# Mutations in a minibinder against ATP synthase subunit delta

The target is ATP synthase subunit delta from Chromatiaceae.

Target sequence: MAEKITIARPYANAVFELAQAQKNYDQWSRVLNVFADLARDSEMQILIDDPRYTSEQLIGLFVEIGGDTVTESAKNFIKILADNRRLSVLPEVAALFEQLRAEIEGTLEVEIISAKPLAEEQLNEIASALKRRLGREVTFSRKTDESLLGGVIIRAGDLVIDGSAIGKLNQLAASLLH

Starting binder sequence: DFVEIIKQILRAIVRVFREFEAAGLLGRHLDRVKRIAYRDKLKIVRRNGVEDPALAKRLEKIFFMLLDMLPERFLFNQ

Structure prediction before any mutation:
Amino acid sequence: MAEKITIARPYANAVFELAQAQKNYDQWSRVLNVFADLARDSEMQILIDDPRYTSEQLIGLFVEIGGDTVTESAKNFIKILADNRRLSVLPEVAALFEQLRAEIEGTLEVEIISAKPLAEEQLNEIASALKRRLGREVTFSRKTDESLLGGVIIRAGDLVIDGSAIGKLNQLAASLLH
Amino acid sequence: DFVEIIKQILRAIVRVFREFEAAGLLGRHLDRVKRIAYRDKLKIVRRNGVEDPALAKRLEKIFFMLLDMLPERFLFNQ
């Protein structure tokens, strides 16, 4: 299991880069799922691992089973795996590909605006808190705005957390008018 | 599911080959084993409600690809 995933990782990364360039993540997910489902089958694993079968036989079988899901790029990919006797890692390739897709879809860009530059320790604390609250990985962009007087403003899509000194003064002013 | 039908076909072929191998009869009856496997494939195709002629042709092509591959495993795996 661990050895197969190590072997699979460069293949999954290469396919993911192709999917990015081609802008066809869904098509790659479909064909990889078909191939992985086939390669998980215990009788198919015996076929895949048997040295008496040629790469051409295995390529033809996978391509025919994949049918219309198999693009020219996917055919070339399956050929590379077959020629290297690595069809057995297809389940791991598919799993790693889906993990890479989820990381891109789950990543949220967060803007942190502070009166003074933040230390890395403070950023790490903010990152951990945001990750817990939002349930997503985050990437930061930092901006210094001396007009804040102190504190921070955090912008993550539609979410704004105003912990600035100016924001707190505005809240106090509003409450005094009641 | 197309892949699931193929898994059923593969297991049907393996089962017939394994039964004749265990009886020591596989080499003498290879053509008969292939005909039995084809009959069982037709039952699987019917059971799964495959009505599209193009889909049935793909399954038949895949069946014969598997049928050509498997004798090597059972006849020369001694």
């Amino acid at each position: 299991m661990a050895e197969k995933i190590t072997i699979a990782r460069p293949y999954a990364n290469a396919v993911f880069e192709l999917a990015q360039a081609q802008k066809n993540y869904d098509q790659w997910s479909r064909v990889l799922n078909v191939f992985a489902d086939l390669a998980r089958d215990s009788e198919m694993q015996i076929l895949i691992d048997d040295p008496r079968y040629t790469s051409e036989q295995l390529i033809g079988l996978f391509v025919e089973i994949g049918g219309d899901t198999v693009t020219e790029s996917a055919k070339n990919f399956i050929k590379i795996l077959a020629d290297n006797r690595r069809l057995s890692v297809l389940p791991e390739v598919a799993a790693l590909f889906e993990q890479l897709r989820a990381e891109i879809e789950g990543t949220l860009e967060v803007e942190i605006i502070s009166a003074k530059p933040l230390a890395e320790e403070q950023l790490n604390e903010i990152a951990s808190a945001l990750k817990r609250r939002l349930g997503r990985e985050v990437t930061f962009s930092r901006k210094t705005d001396e007009s804040l007087l102190g504190g921070v403003i955090i912008r993550a899509g539609d979410l704004v957390i105003d912990g600035s000194a100016i924001g707190k003064l505005n809240q106090l002013a509003a409450s005094l008018l009641h | 599911d197309f892949v699931e039908i193929i898994k059923q076909i593969l297991r049907a072929i393996v089962r017939v080959f394994r039964e004749f191998e265990a009886a020591g009869l596989l080499g003498r009856h290879l053509d008969r084993v292939k005909r039995i496997a084809y009959r069982d494939k037709l039952k699987i195709v019917r059971r799964n409600g495959v009505e599209d002629p193009a889909l049935a042709k793909r399954l038949e092509k895949i069946f014969f690809m598997l049928l050509d591959m498997l004798p090597e495993r059972f006849l020369f795996n001694q």

All structures and binding effects here are computed and await experimental testing.

## Mutant 1

The binder's mutations are arginine 11 to lysine, arginine 58 to glutamate and arginine 73 to lysine. On the target, these arginines contact Asp41, Ser42 and Glu43; the backbone of Glu64 and Ile65; and Glu43 and Ile46, respectively.

The calculation strongly disfavors this mutant against the starting design, which remains the incumbent. Lys11 finds no stable partner, Lys73 pairs with target Asp50, and Glu58 replaces backbone hydrogen bonds with probable repulsion from target Glu64.

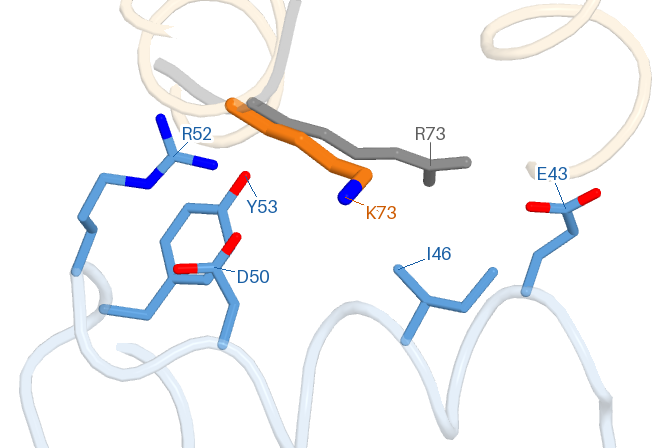
Arginine 73 to lysine near target Glu43, Ile46 and Asp50, with the old side chain gray, the new orange and target residues blue. Dashes in these pictures mark polar contacts in a single prediction; the text counts only contacts that most of the models share.

## Mutant 2

Lysine 7 to methionine, arginine 18 to glutamate and arginine 73 to leucine alter residues that form salt bridges, the first with target Asp37 and the others with target Glu43.

A large loss is predicted. Met7 and Leu73 still touch the target, but all three bridges disappear, probably leaving its acidic surface poorly complemented.

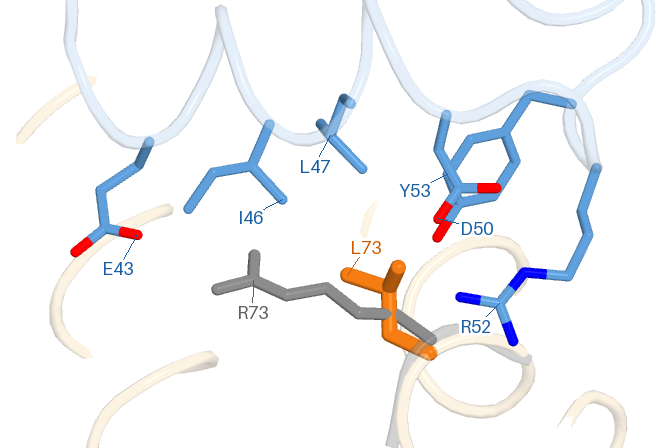
Arginine 73 to leucine beside target Ile46, Asp50 and Tyr53.

## Mutant 3

Arginine 11 to lysine, at target Asp41, Ser42 and Glu43, accompanies valine 14 to phenylalanine, against target Glu43, and phenylalanine 76 to serine, where the backbone bonds to target Arg52.

This combination is predicted to improve binding and becomes the incumbent. Phe14 reaches target Ile46 and Leu47 as well as Glu43, Ser76 hydrogen-bonds to target Arg52, and binder Arg73 switches its salt bridge to target Asp50. Lys11 makes little contact. Added hydrophobic burial is a plausible explanation, though no mutation is isolated.

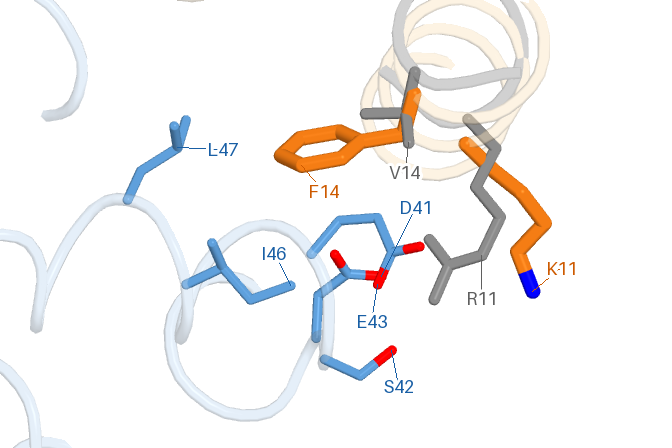
Arginine 11 to lysine and valine 14 to phenylalanine near target Asp41, Glu43, Ile46 and Leu47.

## Mutant 4

The mutations are isoleucine 6 to leucine, leucine 10 to histidine and methionine 69 to valine. The original residues lie against target Ile65, Glu43/Met44 and Tyr53/Leu61, respectively.

Predicted binding is severely impaired. The complex cannot be modelled reliably, so contacts offer no explanation.

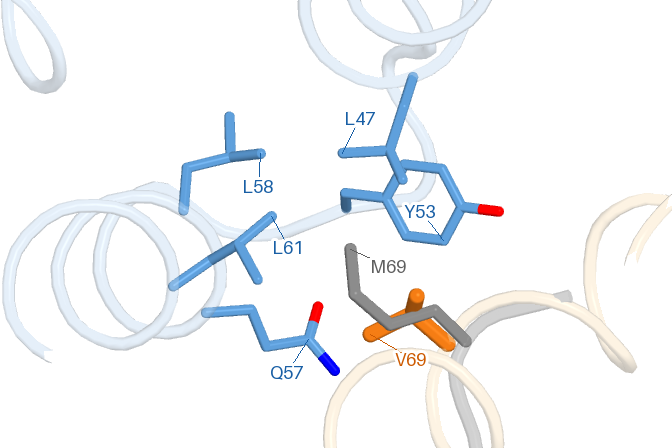
Methionine 69 to valine near target Leu47, Tyr53 and Leu61.

## Mutant 5

Leucine 10 to methionine, at target Glu43 and Met44, joins methionine 69 to glutamine, at target Tyr53 and Leu61, and leucine 70 to lysine, which alters a residue grazing target Leu47 and Tyr53.

The result is a large predicted loss. Met10 keeps its partners, but Gln69 and Lys70 disengage, suggesting that polar groups suit this hydrophobic patch poorly.

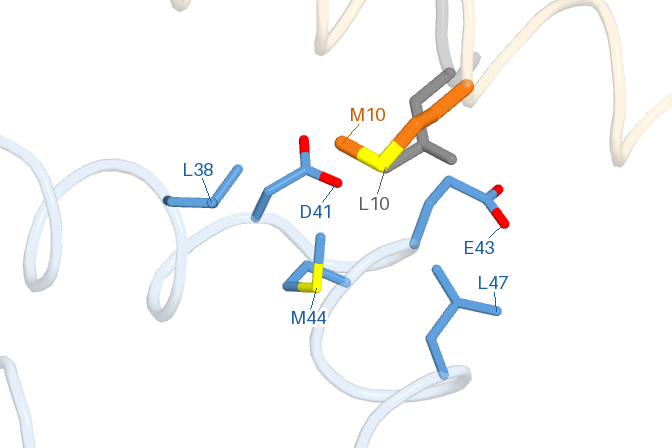
Leucine 10 to methionine beside target Glu43, Met44 and Leu47.

## Mutant 6

This mutant combines leucine 10 to phenylalanine, lysine 11 to threonine and lysine 61 to asparagine. Leu10 meets target Glu43 and Met44, Lys11 brushes Glu43, and Lys61 forms a salt bridge with target Glu64.

The calculation disfavors it. Phe10 additionally reaches target Leu38 and Thr11 remains marginal, while neutral Asn61 gives up the bridge, which may outweigh the extra packing.

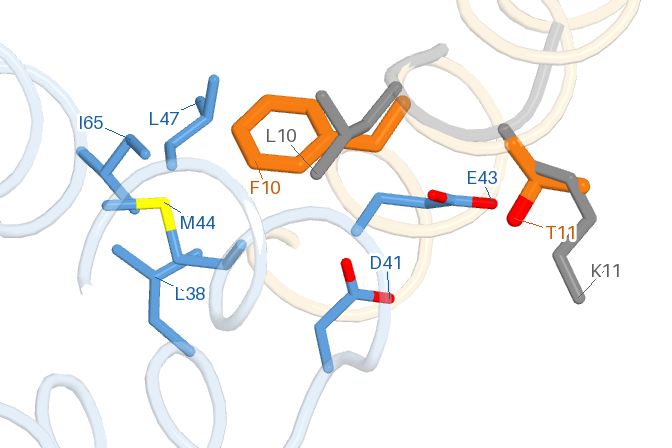
Leucine 10 to phenylalanine and lysine 11 to threonine near target Leu38, Glu43 and Met44.

## Mutant 7

Phenylalanine 2 to methionine, arginine 58 to lysine and leucine 66 to serine affect contacts with target Ile65, the Glu64/Ile65 backbone and Leu61, respectively.

They are predicted to impair binding greatly. Met2 retains its contact, but Lys58 bonds only to Glu64 and Ser66 scarcely reaches Leu61. Arginine's branched head probably spans two backbone groups better, and serine offers little hydrophobic surface.

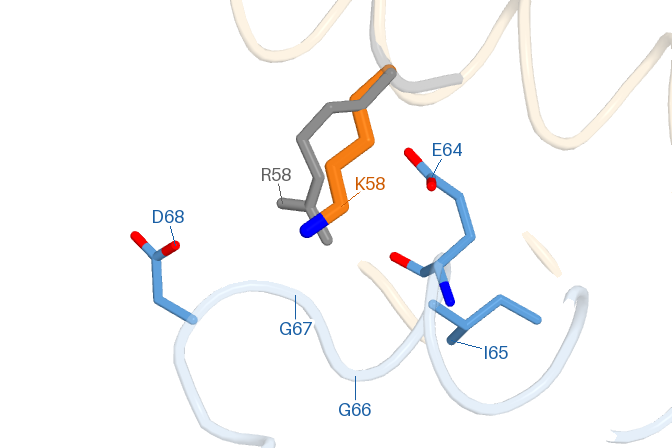
Arginine 58 to lysine beside target Glu64 and Ile65.

## Mutant 8

Here lysine 61 to threonine joins methionine 69 to glutamine and arginine 73 to lysine. Lys61 pairs with target Glu64, Met69 lies on target Tyr53 and Leu61, and Arg73 engages target Ile46, Asp50 and Arg52.

The predicted loss is large. Both salt bridges vanish, even though Lys73 remains positive, and Gln69 touches target Tyr53 and Gln57 without the backbone hydrogen bond to Tyr53. These losses probably add together.

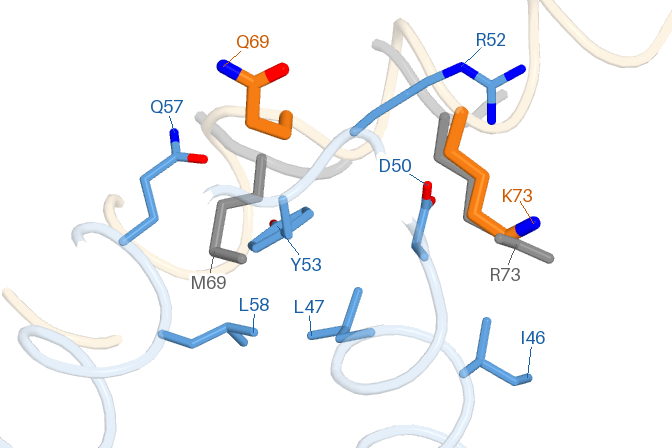
Arginine 73 to lysine and methionine 69 to glutamine near target Ile46, Asp50, Tyr53 and Gln57.

## Mutant 9

The changes are arginine 28 to glutamate, away from the interface; leucine 66 to methionine, against target Leu61; and glutamate 72 to glutamine, just within reach of target Arg52.

The calculation favors this mutant, making it the incumbent. Gln72 rests on target Tyr53 and hydrogen-bonds to target Gln57, Met66 keeps its contact, and Glu28 makes none. Binder Leu10 and Met69 now also reach target Leu47, while binder Asn77 releases target Arg52. The new hydrogen bond and closer packing may both contribute.

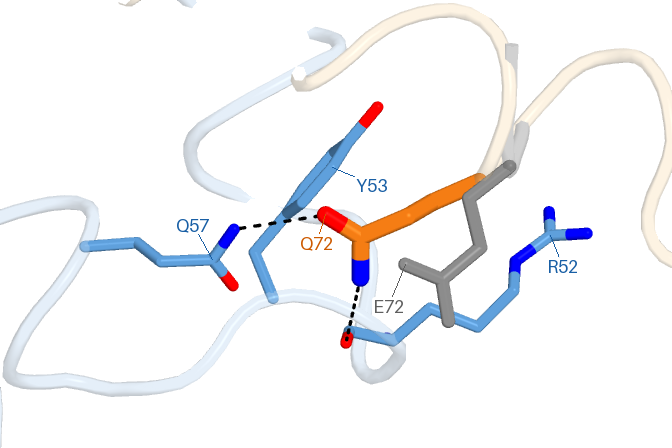
Glutamate 72 to glutamine beside target Arg52, Tyr53 and Gln57.

## Mutant 10

Glutamate 4 to arginine, near target Asp37, accompanies leucine 10 to aspartate, on target Glu43, Met44 and Leu47, and isoleucine 62 to histidine, on target Glu64 and Ile65.

Binding is predicted to be greatly impaired. His62 gains a hydrogen bond to Glu64 and Arg4 finds no partner. Asp10 abandons its packing and approaches target Asp41, probably adding repulsion.

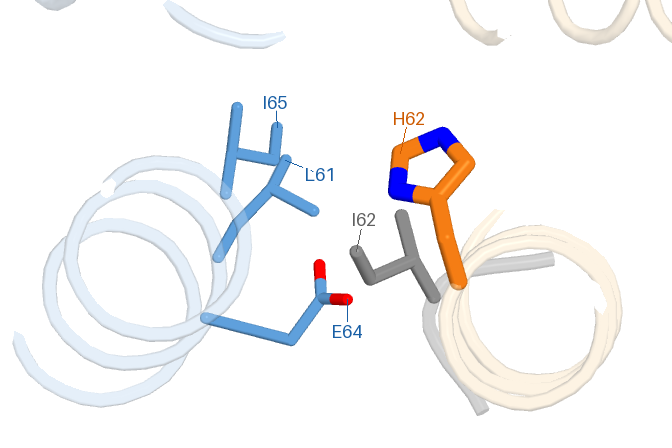
Isoleucine 62 to histidine beside target Leu61, Glu64 and Ile65.

## Mutant 11

Leucine 10 to asparagine and methionine 69 to lysine alter two residues flanking target Leu47, while lysine 61 to tryptophan alters a salt-bridge partner of target Glu64.

This mutant is strongly disfavored by the calculation. Asn10 bonds to the target Glu43 backbone, Trp61 covers target Gly60, Leu61 and Glu64, and Lys69 meets target Arg52 and Tyr53. Binder positions 10, 14 and 69 all lose Leu47, a loss the new contacts apparently cannot offset.

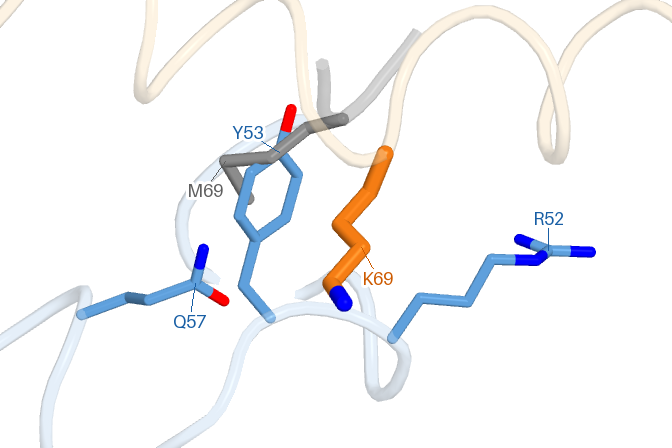
Methionine 69 to lysine near target Arg52, Tyr53 and Gln57, with the old binder superimposed on the new pose.

## Mutant 12

Glutamate 19 to serine, histidine 29 to arginine and arginine 32 to glutamate involve residues with no persistent target contact.

Predicted binding is essentially unchanged, and the incumbent stays. The replacements also lie clear of the target, which probably explains the tolerance.

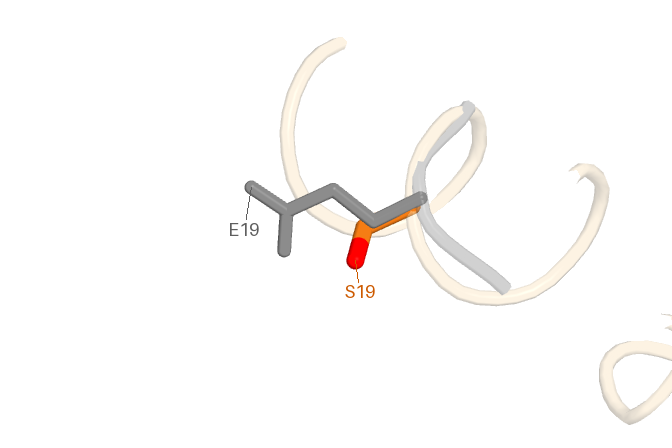
Glutamate 19 to serine, with no target residue near enough to draw.

## Mutant 13

The mutations are phenylalanine 2 to isoleucine, at target Ile65; phenylalanine 14 to asparagine, at target Glu43, Ile46 and Leu47; and lysine 61 to glutamine, at target Glu64.

A large predicted loss follows. Asn14 hydrogen-bonds to Glu43 but leaves Ile46 and Leu47, and Ile2 and Gln61 hardly reach their partners. One hydrogen bond seems a poor exchange for aromatic packing and a salt bridge.

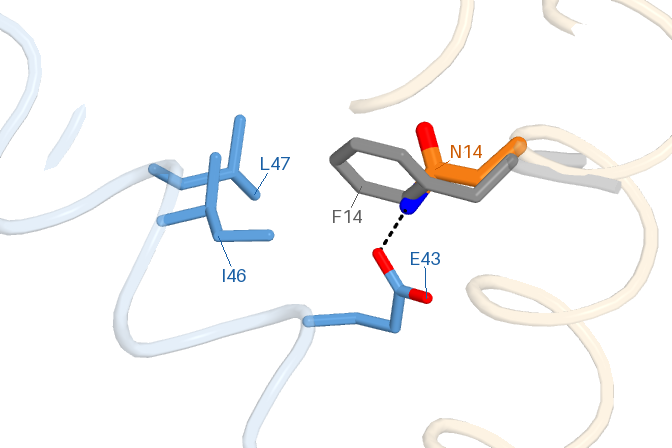
Phenylalanine 14 to asparagine beside target Glu43, Ile46 and Leu47.

## Mutant 14

Glutamate 19 to serine, proline 53 to glutamate and asparagine 77 to aspartate change binder residues that lack lasting contacts in the incumbent.

The calculation shows no clear preference, so the incumbent is retained. Asp77 forms a salt bridge with target Arg52, but a pairing on the terminal loop may be too exposed or mobile to matter.

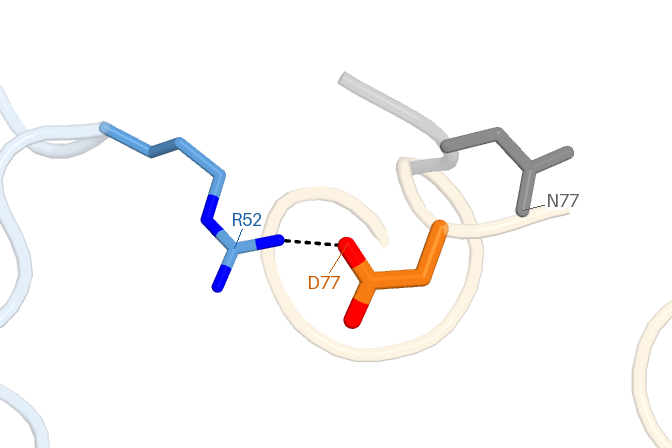
Asparagine 77 to aspartate beside target Arg52.

## Mutant 15

This mutant carries leucine 10 to glutamate, at target Glu43, Met44 and Leu47; methionine 69 to valine, at target Leu47 and Tyr53; and serine 76 to glutamine, at target Arg52.

It is predicted to impair binding severely. Gln76 keeps its contact, but neither Glu10 nor Val69 reaches Leu47. Despite bonding to the Met44 backbone, Glu10 is probably repelled by target Asp41 and Glu43.

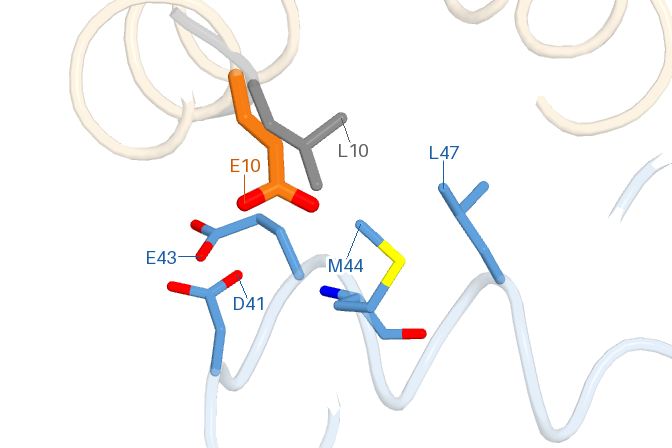
Leucine 10 to glutamate among target Asp41, Glu43, Met44 and Leu47.

## Mutant 16

Isoleucine 6 to glutamine, on target Ile65, joins methionine 65 to phenylalanine, on target Gly60, Leu61 and Glu64, and serine 76 to threonine, on target Arg52.

The calculation strongly disfavors the combination. All three keep their partners and Thr76 adds a hydrogen bond, so contacts explain little. A polar group against Ile65, or a rigid ring shifting binder Met69 off target Leu47, could be responsible.

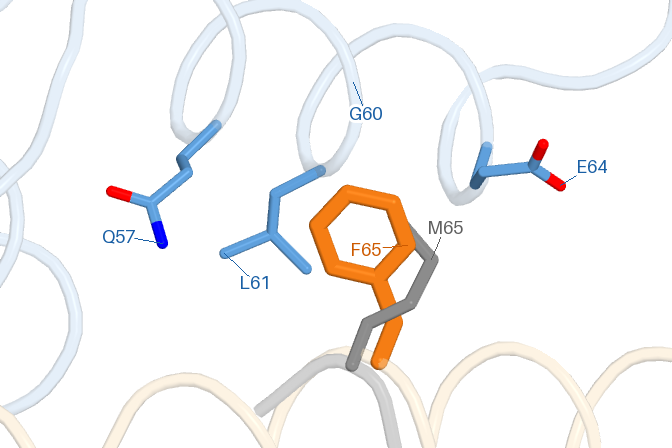
Methionine 65 to phenylalanine against target Gly60, Leu61 and Glu64.

## Mutant 17

Isoleucine 6 to valine, against target Ile65, is combined with glutamate 19 to serine and asparagine 77 to aspartate, both at positions without regular contacts.

The predicted effect is neutral, leaving the incumbent in place. Asp77 again pairs with target Arg52, and Val6 still meets Ile65, suggesting that a smaller branched hydrophobe suffices.

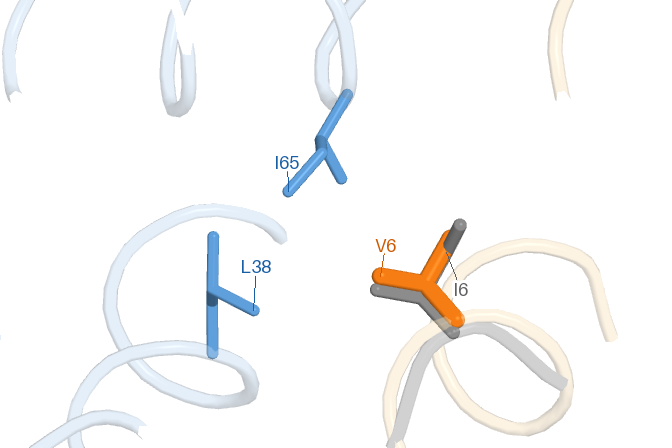
Isoleucine 6 to valine near target Leu38 and Ile65.

## Mutant 18

The mutations are aspartate 1 to glutamate, near target Asp37; phenylalanine 2 to methionine, on target Ile65; and phenylalanine 14 to tyrosine, on target Glu43, Ile46 and Leu47.

The calculation predicts a large loss. Glu1 preserves the like-charge encounter, Met2 only grazes Ile65, and both Tyr14 and binder Met69 lose Leu47. The added hydroxyl may fit poorly at this hydrophobic site.

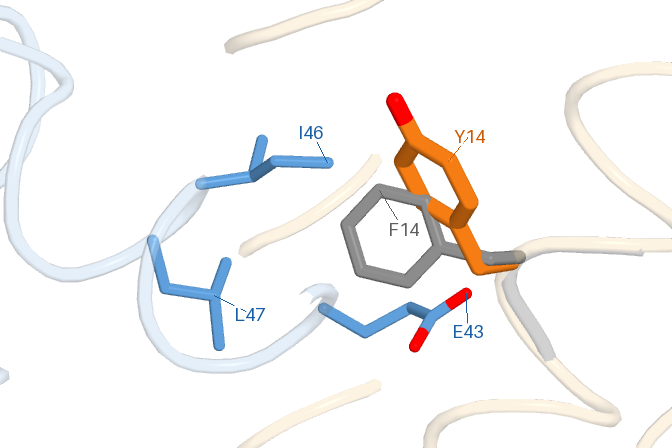
Phenylalanine 14 to tyrosine beside target Glu43, Ile46 and Leu47.

## Final design and target preferences

The best design is mutant 9, which also carries the mutations of mutant 3. It has a confidently modelled interface and is predicted to improve binding over the start.

Final binder sequence: DFVEIIKQILKAIFRVFREFEAAGLLGEHLDRVKRIAYRDKLKIVRRNGVEDPALAKRLEKIFFMMLDMLPQRFLSNQ

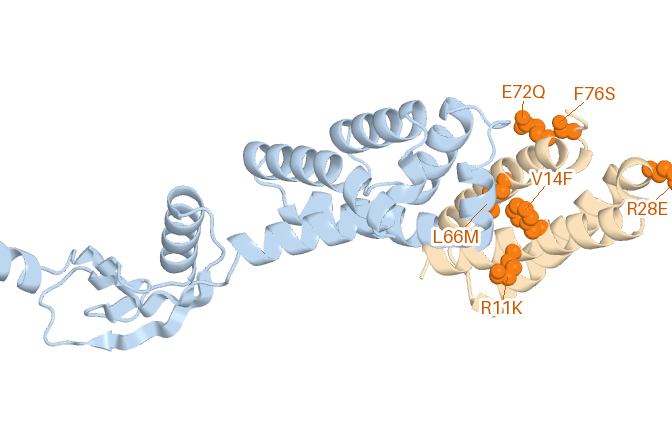
The final complex, with the target pale blue, the binder pale orange and side chains differing from the start as orange spheres.

Because mutations were made in groups, preferences at single positions are inferences. The predictions favor a hydrophobic center, with binder Leu10, Phe14 and Met69 converging on target Leu47. Target Leu61 and Ile65 are best covered by nonpolar residues at binder positions 2, 6, 62, 65 and 66, with valine tolerated at 6 and methionine at 66.

Around this center, the predictions favor positive charge: binder Lys7 at target Asp37, Lys11 and Arg18 at target Glu43, Lys61 at target Glu64 and Arg73 at target Asp50. Binder Arg58 suits the target's Glu64/Ile65 backbone, and Gln72 its Tyr53 and Gln57.

The calculation disfavors mutants that put polar or charged side chains at binder positions 6, 10, 14 or 69, remove the charge at 61, or replace Arg58 or Arg73, even with lysine. Changes at binder positions 19, 29, 32, 53 and 77 have little predicted effect.